Side-chain swaps in an antibody Fv against an Abyssibacter Hpt domain

Target, the Hpt domain-containing protein from Abyssibacter: MNQQPACDLVALQELLGDASVVQEICRLFLSSSSEARAGMEHHAQTGDDRAFAREAHKLKGICGNVQAIRLRGICEELELSSESLPSRWTRLQPALDRELTLVRGLIKSTVGN

Starting Fv (heavy chain H:, light chain L:, each numbered sequentially): VH: QVQLVQSGAEVKKPGSSVKVSCKASGGSVSFFAISWVRQAPGQGLEWMGWISSMYGAINYAQKFQGRVIITADESSNTAYMELNSLKSEDTAVYYCAKAYPVFIPDEDYLLLSPSSIWGQGTMVTVSS VL: DIVLTQTPLSLPVSLGDQASISCRSSQSLLYSNGNNYLHWYLQKPGQSPKLLIYKASNRASGVPDRFSGSGSGTDFTLKISRVEAEDLGVYFCSQTLQPDSVTFGAGTKLELK

In silico complex, binder last:
């Protein structure tokens, strides 16, 4: 499907070169992704397009911090698509949740090291 | 391990331009920031600007706004700094350095974390 | 722009001495995440600057534990517990709290008496 990995932890470690910076970024991802995901669910249920887009924007940004390129792309589409909120949420939520689970799993492994 | 290798020394006339390259290996310029810092002979360090392709972000120091252009070419894995309208006080060693832009979700803001990875420096001499 | 004032500008020492270098900021460098965005570099003659301390107190990889950083807000200190010949050079503080206006202190030259 996508040619890029969910998150390449070996490359992330080598790119950053500092375990303390890696741990800071990983902790930020774990806490902020949980909050953003919960916010997106809530706002999709209430139909609040602006609040939904703000949460998608937050998740998109922290995906950049950990170089989760596929997940970032999904978040960008959720944020910026002209498709109605119910329609794009129904279409993209399964991929979002699969990618988010993969990235969180890899990030937890990095923090545990 | 990321390494940054800069282009060689240049001698320039006042009023001309210089373009310094910074080629990365061991990592992609798509995923980290490149910061540019210069040092005039016997002087301290002066930040010029930085670029991050991941976030589409470029920041220039106000002193150089309008004279500096910072770019990155992902296909050659190389960043560039171009300084226009050169004057004798632009004589300096120009460094590129790797940095980590960190997105802060509540502020829609990028903070820059430094690293130990610097290029070797490029001497640019501006003389008549 | 945030102005960083280093003292002293020149610090003559004997090998084995303790050394202390001050950096004072015109504005607080403490960000709401609890981090101070103040960093320390060493530049040896003919070399690129090398990161010693990031975010006030964290040693970069490979930096000996005789180097320590402390301080918060506007006042920061770099200490060297026992100066060695390889520590001679110019020390710079730098702030990255303002990503559009990164600044450096003027430098402190650590040199033999």
């Amino acid at each position: 499907m996508n040619q890029q990995p969910a998150c390449d932890l070996v490359a992330l470690q080598e790119l950053l070169g500092d375990a303390s910076v890696v741990q800071e970024i990983c902790r930020l991802f774990l806490s902020s992704s949980s909050e953003a995901r919960a916010g997106m669910e809530h706002h999709a249920q209430t139909g609040d397009d602006r609040a939904f887009a703000r949460e998608a924007h937050k998740l998109k940004g922290i995906c950049g911090n950990v170089q989760a390129i596929r997940l970032r792309g999904i978040c960008e589409e959720l944020e910026l698509s002209s498709e109605s909120l119910p329609s794009r949420w129904t279409r993209l939520q399964p991929a979002l949740d699969r990618e988010l689970t993969l990235v969180r799993g890899l990030i937890k492994s990095t923090v545990g090291n | 391990q990321v390494q940054l290798v800069q282009s060689g020394a240049e001698v320039k006339k006042p009023g001309s331009s210089v373009k310094v390259s910074c080629k990365a290996s061991g990592g992609s310029v798509s995923f980290f920031a490149i910061s540019w810092v210069r040092q005039a002979p016997g002087q301290g360090l002066e930040w010029m600007g930085w670029i991050s392709s991941m976030y589409g972000a470029i920041n220039y120091a106000q002193k150089f706004q309008g004279r500096v252009i910072i770019t990155a070419d992902e296909s050659s894995n190389t960043a560039y700094m171009e300084l226009n309208s050169l004057k004798s006080e632009d004589t300096a060693v120009y460094y590129c350095a790797k940095a980590y832009p960190v997105f802060i979700p509540d502020e829609d803001y990028l903070l820059l974390s430094p690293s130990s990875i610097w290029g070797q420096g490029t001497m640019v001499t501006v003389s008549s | 722009d945030i102005v960083l004032t280093q003292t002293p500008l020149s610090l003559p020492v004997s090998l084995g001495d303790q050394a202390s270098i001050s950096c004072r900021s015109s504005q607080s460098l403490l960000y709401s995440n609890g981090n101070n965005y103040l960093h320390w570099y060493l530049q040896k003659p003919g070399q690129s600057p090398k990161l010693l301390i990031y975010k006030a107190s964290n040693r970069a990889s490979g930096v000996p534990d005789r180097f320590s950083g402390s301080g918060s807000g506007t006042d920061f200190t770099l200490k060297i517990s026992r100066v060695e010949a390889e520590d001679l050079g110019v020390y710079f503080c730098s702030q990255t709290l303002q990503p559009d206006s990164v600044t450096f202190g003027a430098g402190t030259k650590l040199e033999l008496k």

Every structure and binding outcome here is a computed prediction, not a measurement.

1. When H:Y55F and L:Y54N are introduced into the starting design, predicted binding improves. Without its hydroxyl, H:F55 in CDR-H2 gives up hydrogen bonds to target G61 and N65 and lies against G61 and G64, where the absence of side chains plausibly leaves room for a flat ring. In the framework, L:N54 keeps a hydrogen bond to target D18 but lets go of S20 and V21. Either swap could be responsible, and the pair becomes the incumbent.

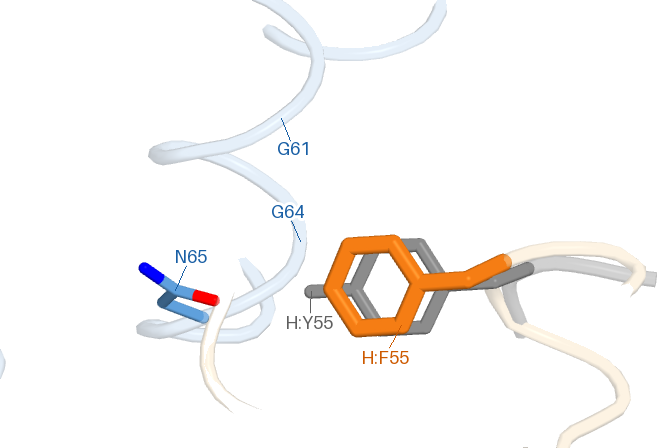
H:Y55F beside target G61, G64 and N65, with the old side chain gray, the new one orange and target residues blue. These views use one predicted model apiece and draw its polar contacts as dashes; the description keeps to bonds found in a majority of the models.

2. The affinity of the H:Y100F, L:Y37R candidate is estimated to be close to the incumbent's. In CDR-H3, H:F100 retains the tyrosine's packing against target L15 and L16 and adds L12 and N65. L:R37 loses the hydrogen bond that L:Y37 makes to target E24. A gain and a loss may cancel, or both may be minor. Neither swap is kept.

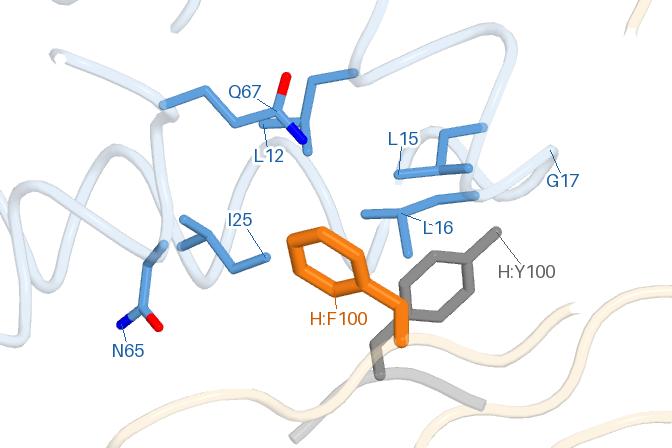
H:Y100F with target L12, L15, L16 and N65.

3. Modelling places H:F103Y with L:N35Y level with the incumbent. H:Y103 preserves the contact with target G61 and the backbone hydrogen bond to N65, and also reaches K58. In CDR-L1, L:Y35 rests against target E24 where the asparagine offers a hydrogen bond. The extra packing brings no evident net benefit, and the incumbent stays.

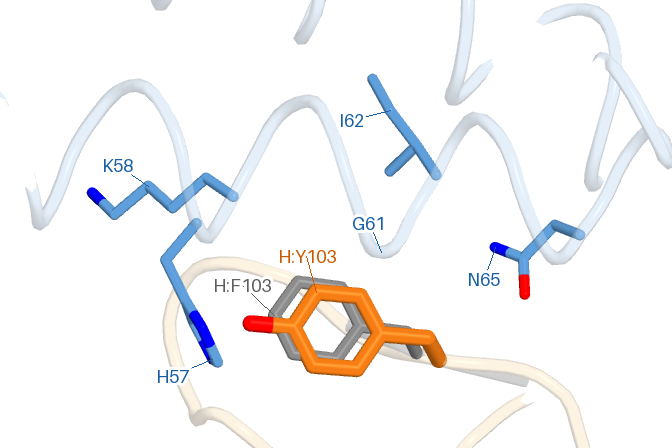
H:F103Y with target K58, G61 and N65.

4. Relative to the incumbent, H:F32V with H:S113A leaves the predicted association essentially unchanged. Both smaller side chains withdraw from the target, H:V32 from L15 and H:A113 from V21. These two contacts therefore seem to contribute little. The swaps are set aside.

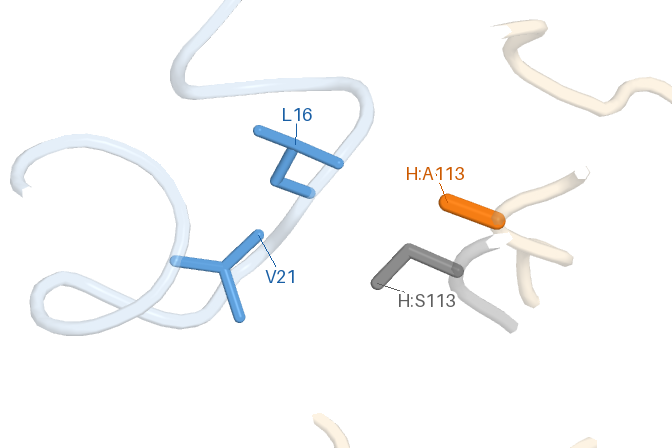
H:S113A with target L16 and V21.

5. When H:F55S and L:K55M enter the incumbent, predicted binding declines sharply. H:S55 no longer covers target G61 and G64, and neutral L:M55 cannot form the salt bridge to target E24. Elsewhere, H:Y100 gains a hydrogen bond to the target backbone at G64, while H:D108 loses its bond to target H57. Removing either the ring or the charge could explain the drop, and both swaps are discarded.

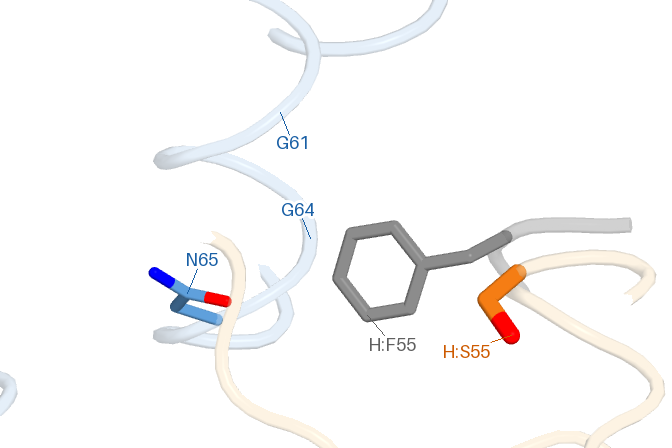
H:F55S with target G61, G64 and N65.

6. The H:S113D, L:N35F candidate has an estimated affinity near that of the incumbent. H:D113 exchanges the serine's contact with target V21 for a position close to the like-charged E24. L:F35 touches that same glutamate but cannot hydrogen bond to it. Both changes look unfavorable chemically, so the flat result suggests a forgiving part of the interface. The incumbent stands.

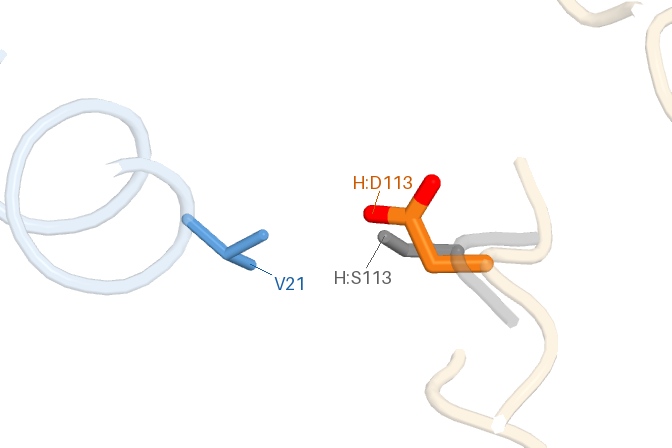
H:S113D with target V21.

7. Computed binding puts H:S115L, L:Y37H and L:K55E together on a par with the incumbent, which is retained. H:L115 loses a glancing contact with target L16. L:H37 drops the hydrogen bond to target E24, and L:E55 replaces the salt bridge there with a like charge. H:F31 also loses its backbone hydrogen bond to target Q67. Since even charge reversal at L:K55 is tolerated here, the missing H:F55 ring becomes the likelier cause of the drop in candidate 5.

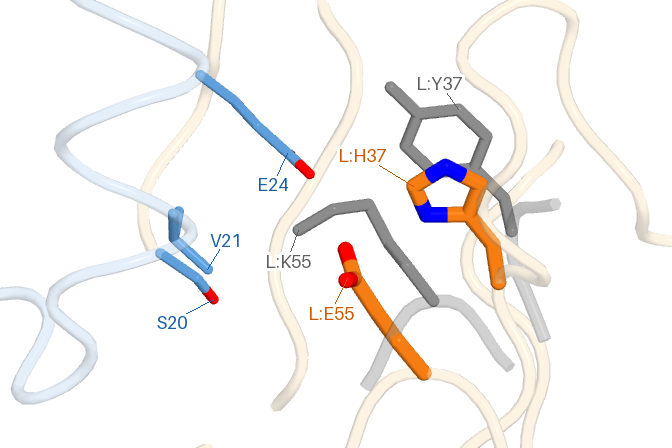
L:K55E and L:Y37H with target S20, V21 and E24.

8. Relative to the incumbent, H:M54F with H:Y100F weakens the predicted association. H:M54 lies against target G64 and R72 and makes a backbone hydrogen bond to R72. H:F54 keeps G64 but leaves the arginine for Q67 and I69. H:F100 now touches only target L16, without the wider reach it has in candidate 2. That level result casts suspicion on H:M54F, though neither swap is isolated. Both are dropped.

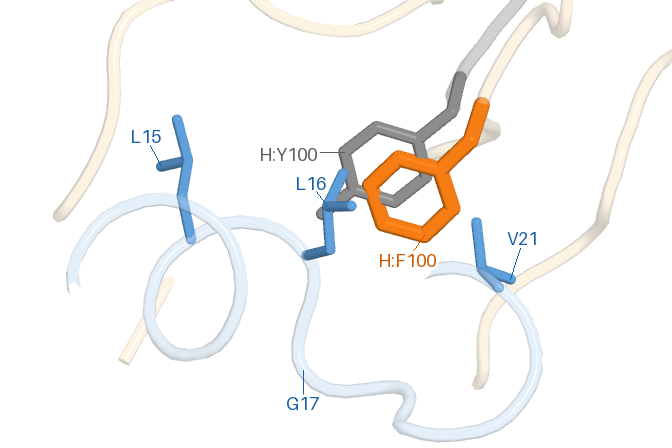
H:Y100F with target L15, L16, G17 and V21.

9. With H:Y100G and L:N58Y introduced, modelled binding declines. Glycine removes the ring that covers target L15 and L16, leaving only a faint touch on L15, and H:F31 loses its backbone hydrogen bond to target Q67. L:Y58 merely grazes target D18 and S20, much as the asparagine grazes S20. Lost hydrophobic packing, perhaps with a looser CDR-H3, is the probable cost. The incumbent remains.

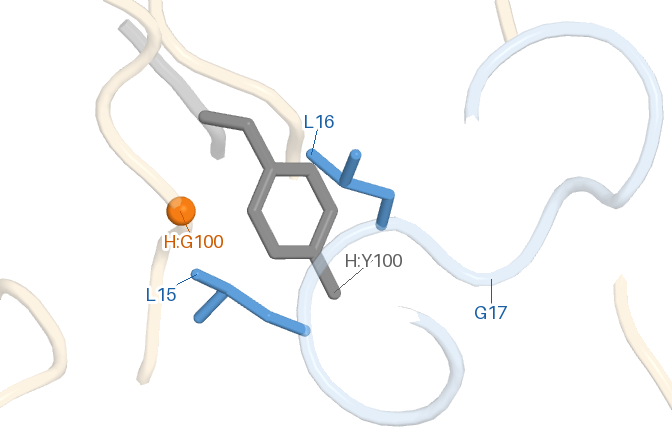
H:Y100G with target L15, L16 and G17.

10. The affinity of the H:M54I, H:Y100R, H:F103Q candidate is estimated to be far lower than the incumbent's. H:R100 abandons target L15 and L16 for a salt bridge with E14. H:I54 and H:Q103 keep their predecessors' partners, though a shared partner need not mean an equal fit. The contacts suggest that an ion pair is a poor trade for covering the leucines. None of the swaps is carried forward.

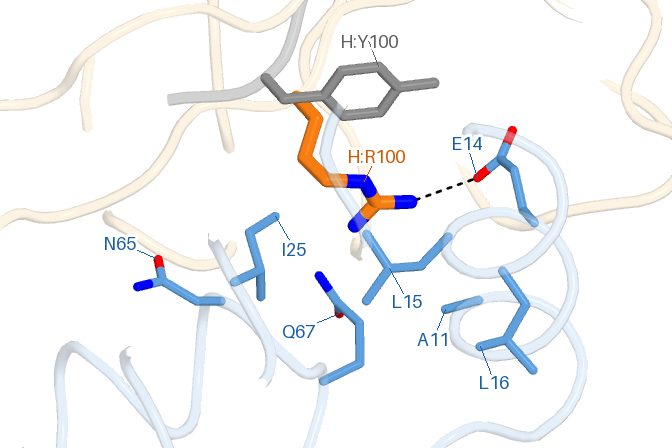
H:Y100R with target E14, L15 and L16.

11. The prediction for H:F103Y with H:I104V places it level with the incumbent. H:Y103 again adds target K58 to its contacts with G61 and N65, while the shorter H:V104 loses a marginal contact with target L28. As in candidate 3, reaching the lysine yields no clear advantage for the pair, and the incumbent is unchanged.

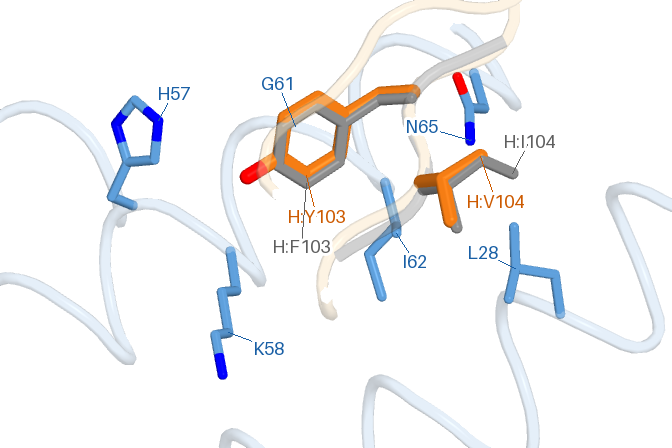
H:F103Y and H:I104V with target L28, K58, G61 and N65.

12. Relative to the incumbent, H:F103Y with L:Q98K strengthens the predicted association. H:Y103 makes the same contacts with target K58, G61 and N65 as in candidates 3 and 11, and neither L:Q98 nor L:K98 in CDR-L3 holds a lasting contact with the target. The contacts do not explain why this pairing does better. Both swaps join the incumbent.

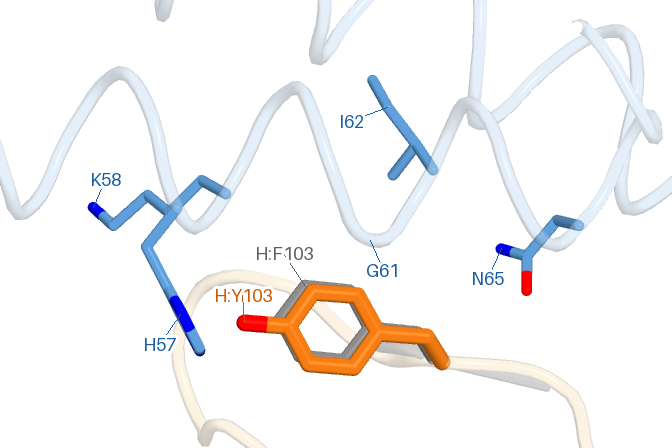
H:F103Y with target H57, K58, G61, I62 and N65.

13. When H:F31L, H:M54W and L:Y37F are made in the incumbent, predicted binding falls. In CDR-H1, H:L31 keeps the backbone hydrogen bond to target Q67 but loses the ring's packing against Q67 and I69. H:W54 retains the methionine's contacts, and both it and H:Y100 gain hydrogen bonds to the target backbone at G64. L:F37 loses a slight touch on target E24. Reduced packing or the bulk of tryptophan may outweigh the new bonds. The candidate is dropped.

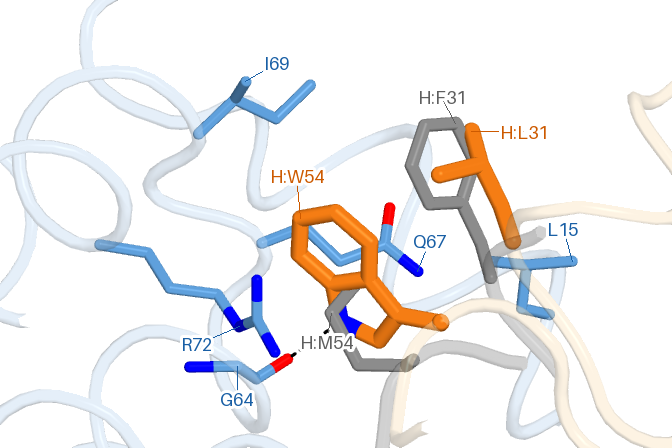
H:M54W and H:F31L with target G64, Q67, I69 and R72.

14. The H:F31K, H:G56D, H:S115F candidate has a higher estimated affinity than the incumbent. H:D56 forms a salt bridge with target R72 where glycine has no contact, although it also sits near the like-charged E76. H:K31 holds on to target Q67 but not I69, and H:F115, like the serine, stays off the target. H:M54 stops packing against target R72, and L:N35 loses its hydrogen bond to target E24. The salt bridge is a plausible but unisolated source of the gain. All three swaps pass into the incumbent.

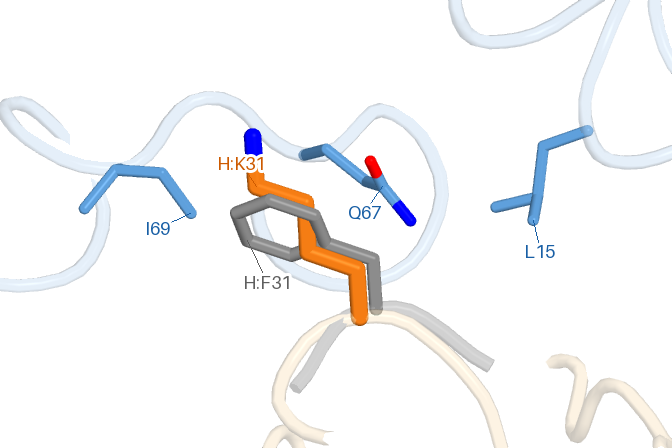
H:F31K with target L15, Q67 and I69.

15. Modelling ranks H:M54Q, H:K98F and H:Y103E together far below the incumbent. H:Q54 trades packing against target G64, Q67 and I69, and the bond to R72, for a hydrogen bond to the G64 backbone. H:F98 touches target L15 and L16 but lacks the lysine's bond to the L15 backbone, and H:E103 loses target K58. The H:D56 salt bridge and the H:D108 bond to target H57 also disappear. New contacts from H:Y100, H:V102 and H:D106 apparently cannot offset such widespread losses, and the incumbent holds.

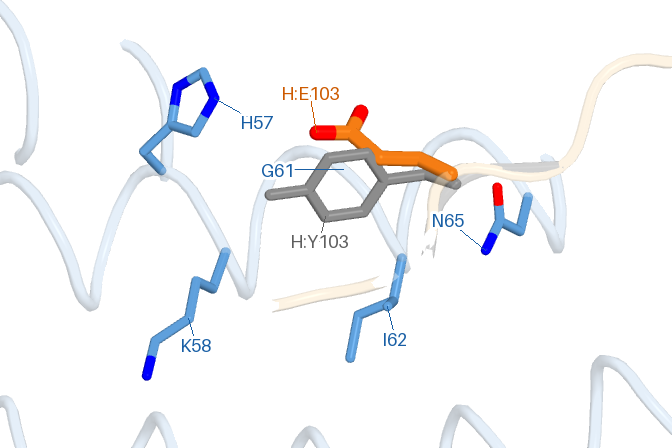
H:Y103E with target H57, K58, G61 and N65.

16. Relative to the incumbent, H:Y100K, H:V102I and H:Y103V greatly weaken the predicted association. H:K100 keeps target L16 and bonds to the backbone of G64 and N65, but releases L12 and L15. H:I102 still meets target I25, while H:V103 falls short of K58. H:D56 and H:D108 lose their links to target R72 and H57. Gains elsewhere, including a salt bridge from H:D106 to target K58, seem a poor substitute for those links and the two rings. Nothing is kept.

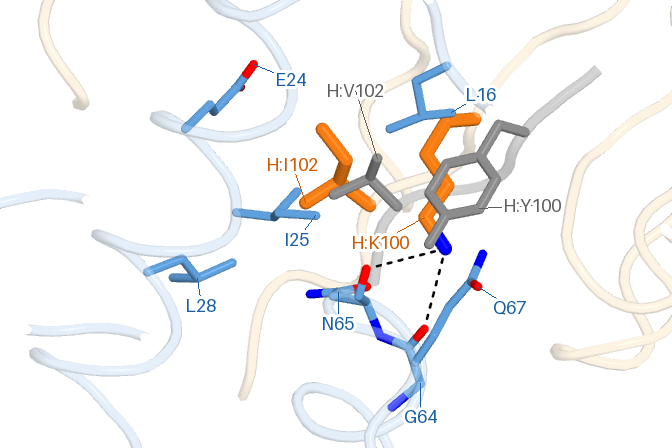
H:Y100K and H:V102I with target L16, I25, G64 and N65.

17. When H:M54F, H:Y103F and H:D106V are introduced, predicted binding declines steeply. H:F54 exchanges packing against target Q67 for R72, and H:F103 keeps the tyrosine's contacts. H:V106 removes a like charge near target E35 and makes no stable contact of its own. These modest changes do not explain so large a loss, although H:M54F also features in the weaker candidate 8. The incumbent is retained.

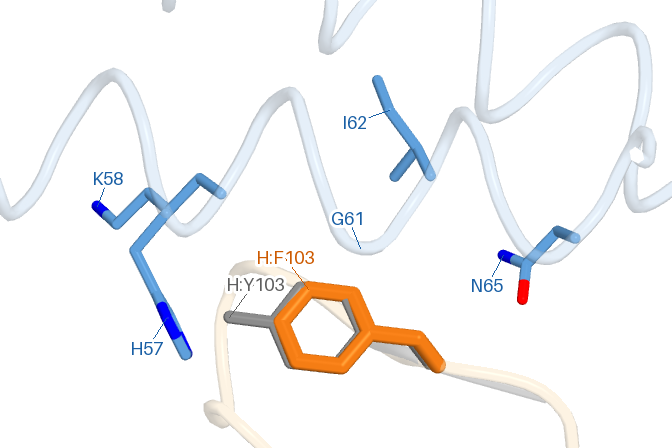
H:Y103F with target K58, G61 and N65.

The best design overall is candidate 14, which carries H:F31K, H:Y55F, H:G56D, H:F103Y, H:S115F, L:Y54N and L:Q98K. It is predicted to bind far better than the starting Fv, and its interface is modelled with confidence.

Final Fv: VH: QVQLVQSGAEVKKPGSSVKVSCKASGGSVSKFAISWVRQAPGQGLEWMGWISSMFDAINYAQKFQGRVIITADESSNTAYMELNSLKSEDTAVYYCAKAYPVYIPDEDYLLLSPFSIWGQGTMVTVSS VL: DIVLTQTPLSLPVSLGDQASISCRSSQSLLYSNGNNYLHWYLQKPGQSPKLLINKASNRASGVPDRFSGSGSGTDFTLKISRVEAEDLGVYFCSQTLKPDSVTFGAGTKLELK

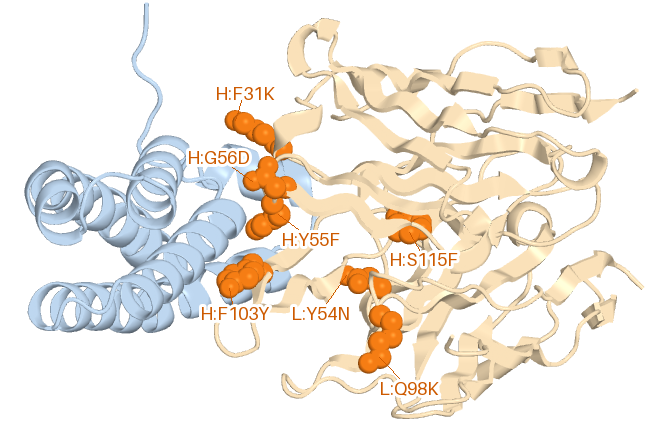
The whole final complex, with the target pale blue, the binder pale orange and side chains that differ from the start as orange spheres.

Against this target, the predictions favor a heavy-chain interface that lays aromatic rings on the target's helices: H:F55 over G61 and G64, H:Y100 over L12, L15 and L16, and H:Y103 over K58 and G61. Phenylalanine can serve at the latter two positions in some combinations. They also favor flexible, nonpolar H:M54 beside target G64, Q67 and I69. Every candidate that replaces it fares worse, though always with other swaps present.

Around this core, the favored design keeps nonpolar H:V102 against target I25 and H:P105 against target L28, K58 and I62. Polar support comes from H:K98 bonding to the backbone of target L15, H:D108 bonding to target H57, the H:K31 backbone bonding to target Q67, and acidic H:D56 pairing with target R72. Light-chain contacts with target E24 appear dispensable.

Because all swaps come in groups, what to avoid is also an inference. The predictions disfavor serine in place of H:F55, glycine or a positive charge in place of H:Y100, and nonaromatic residues in place of H:Y103. Extra hydrogen bonds or salt bridges do not rescue predicted binding in candidates that give up these rings.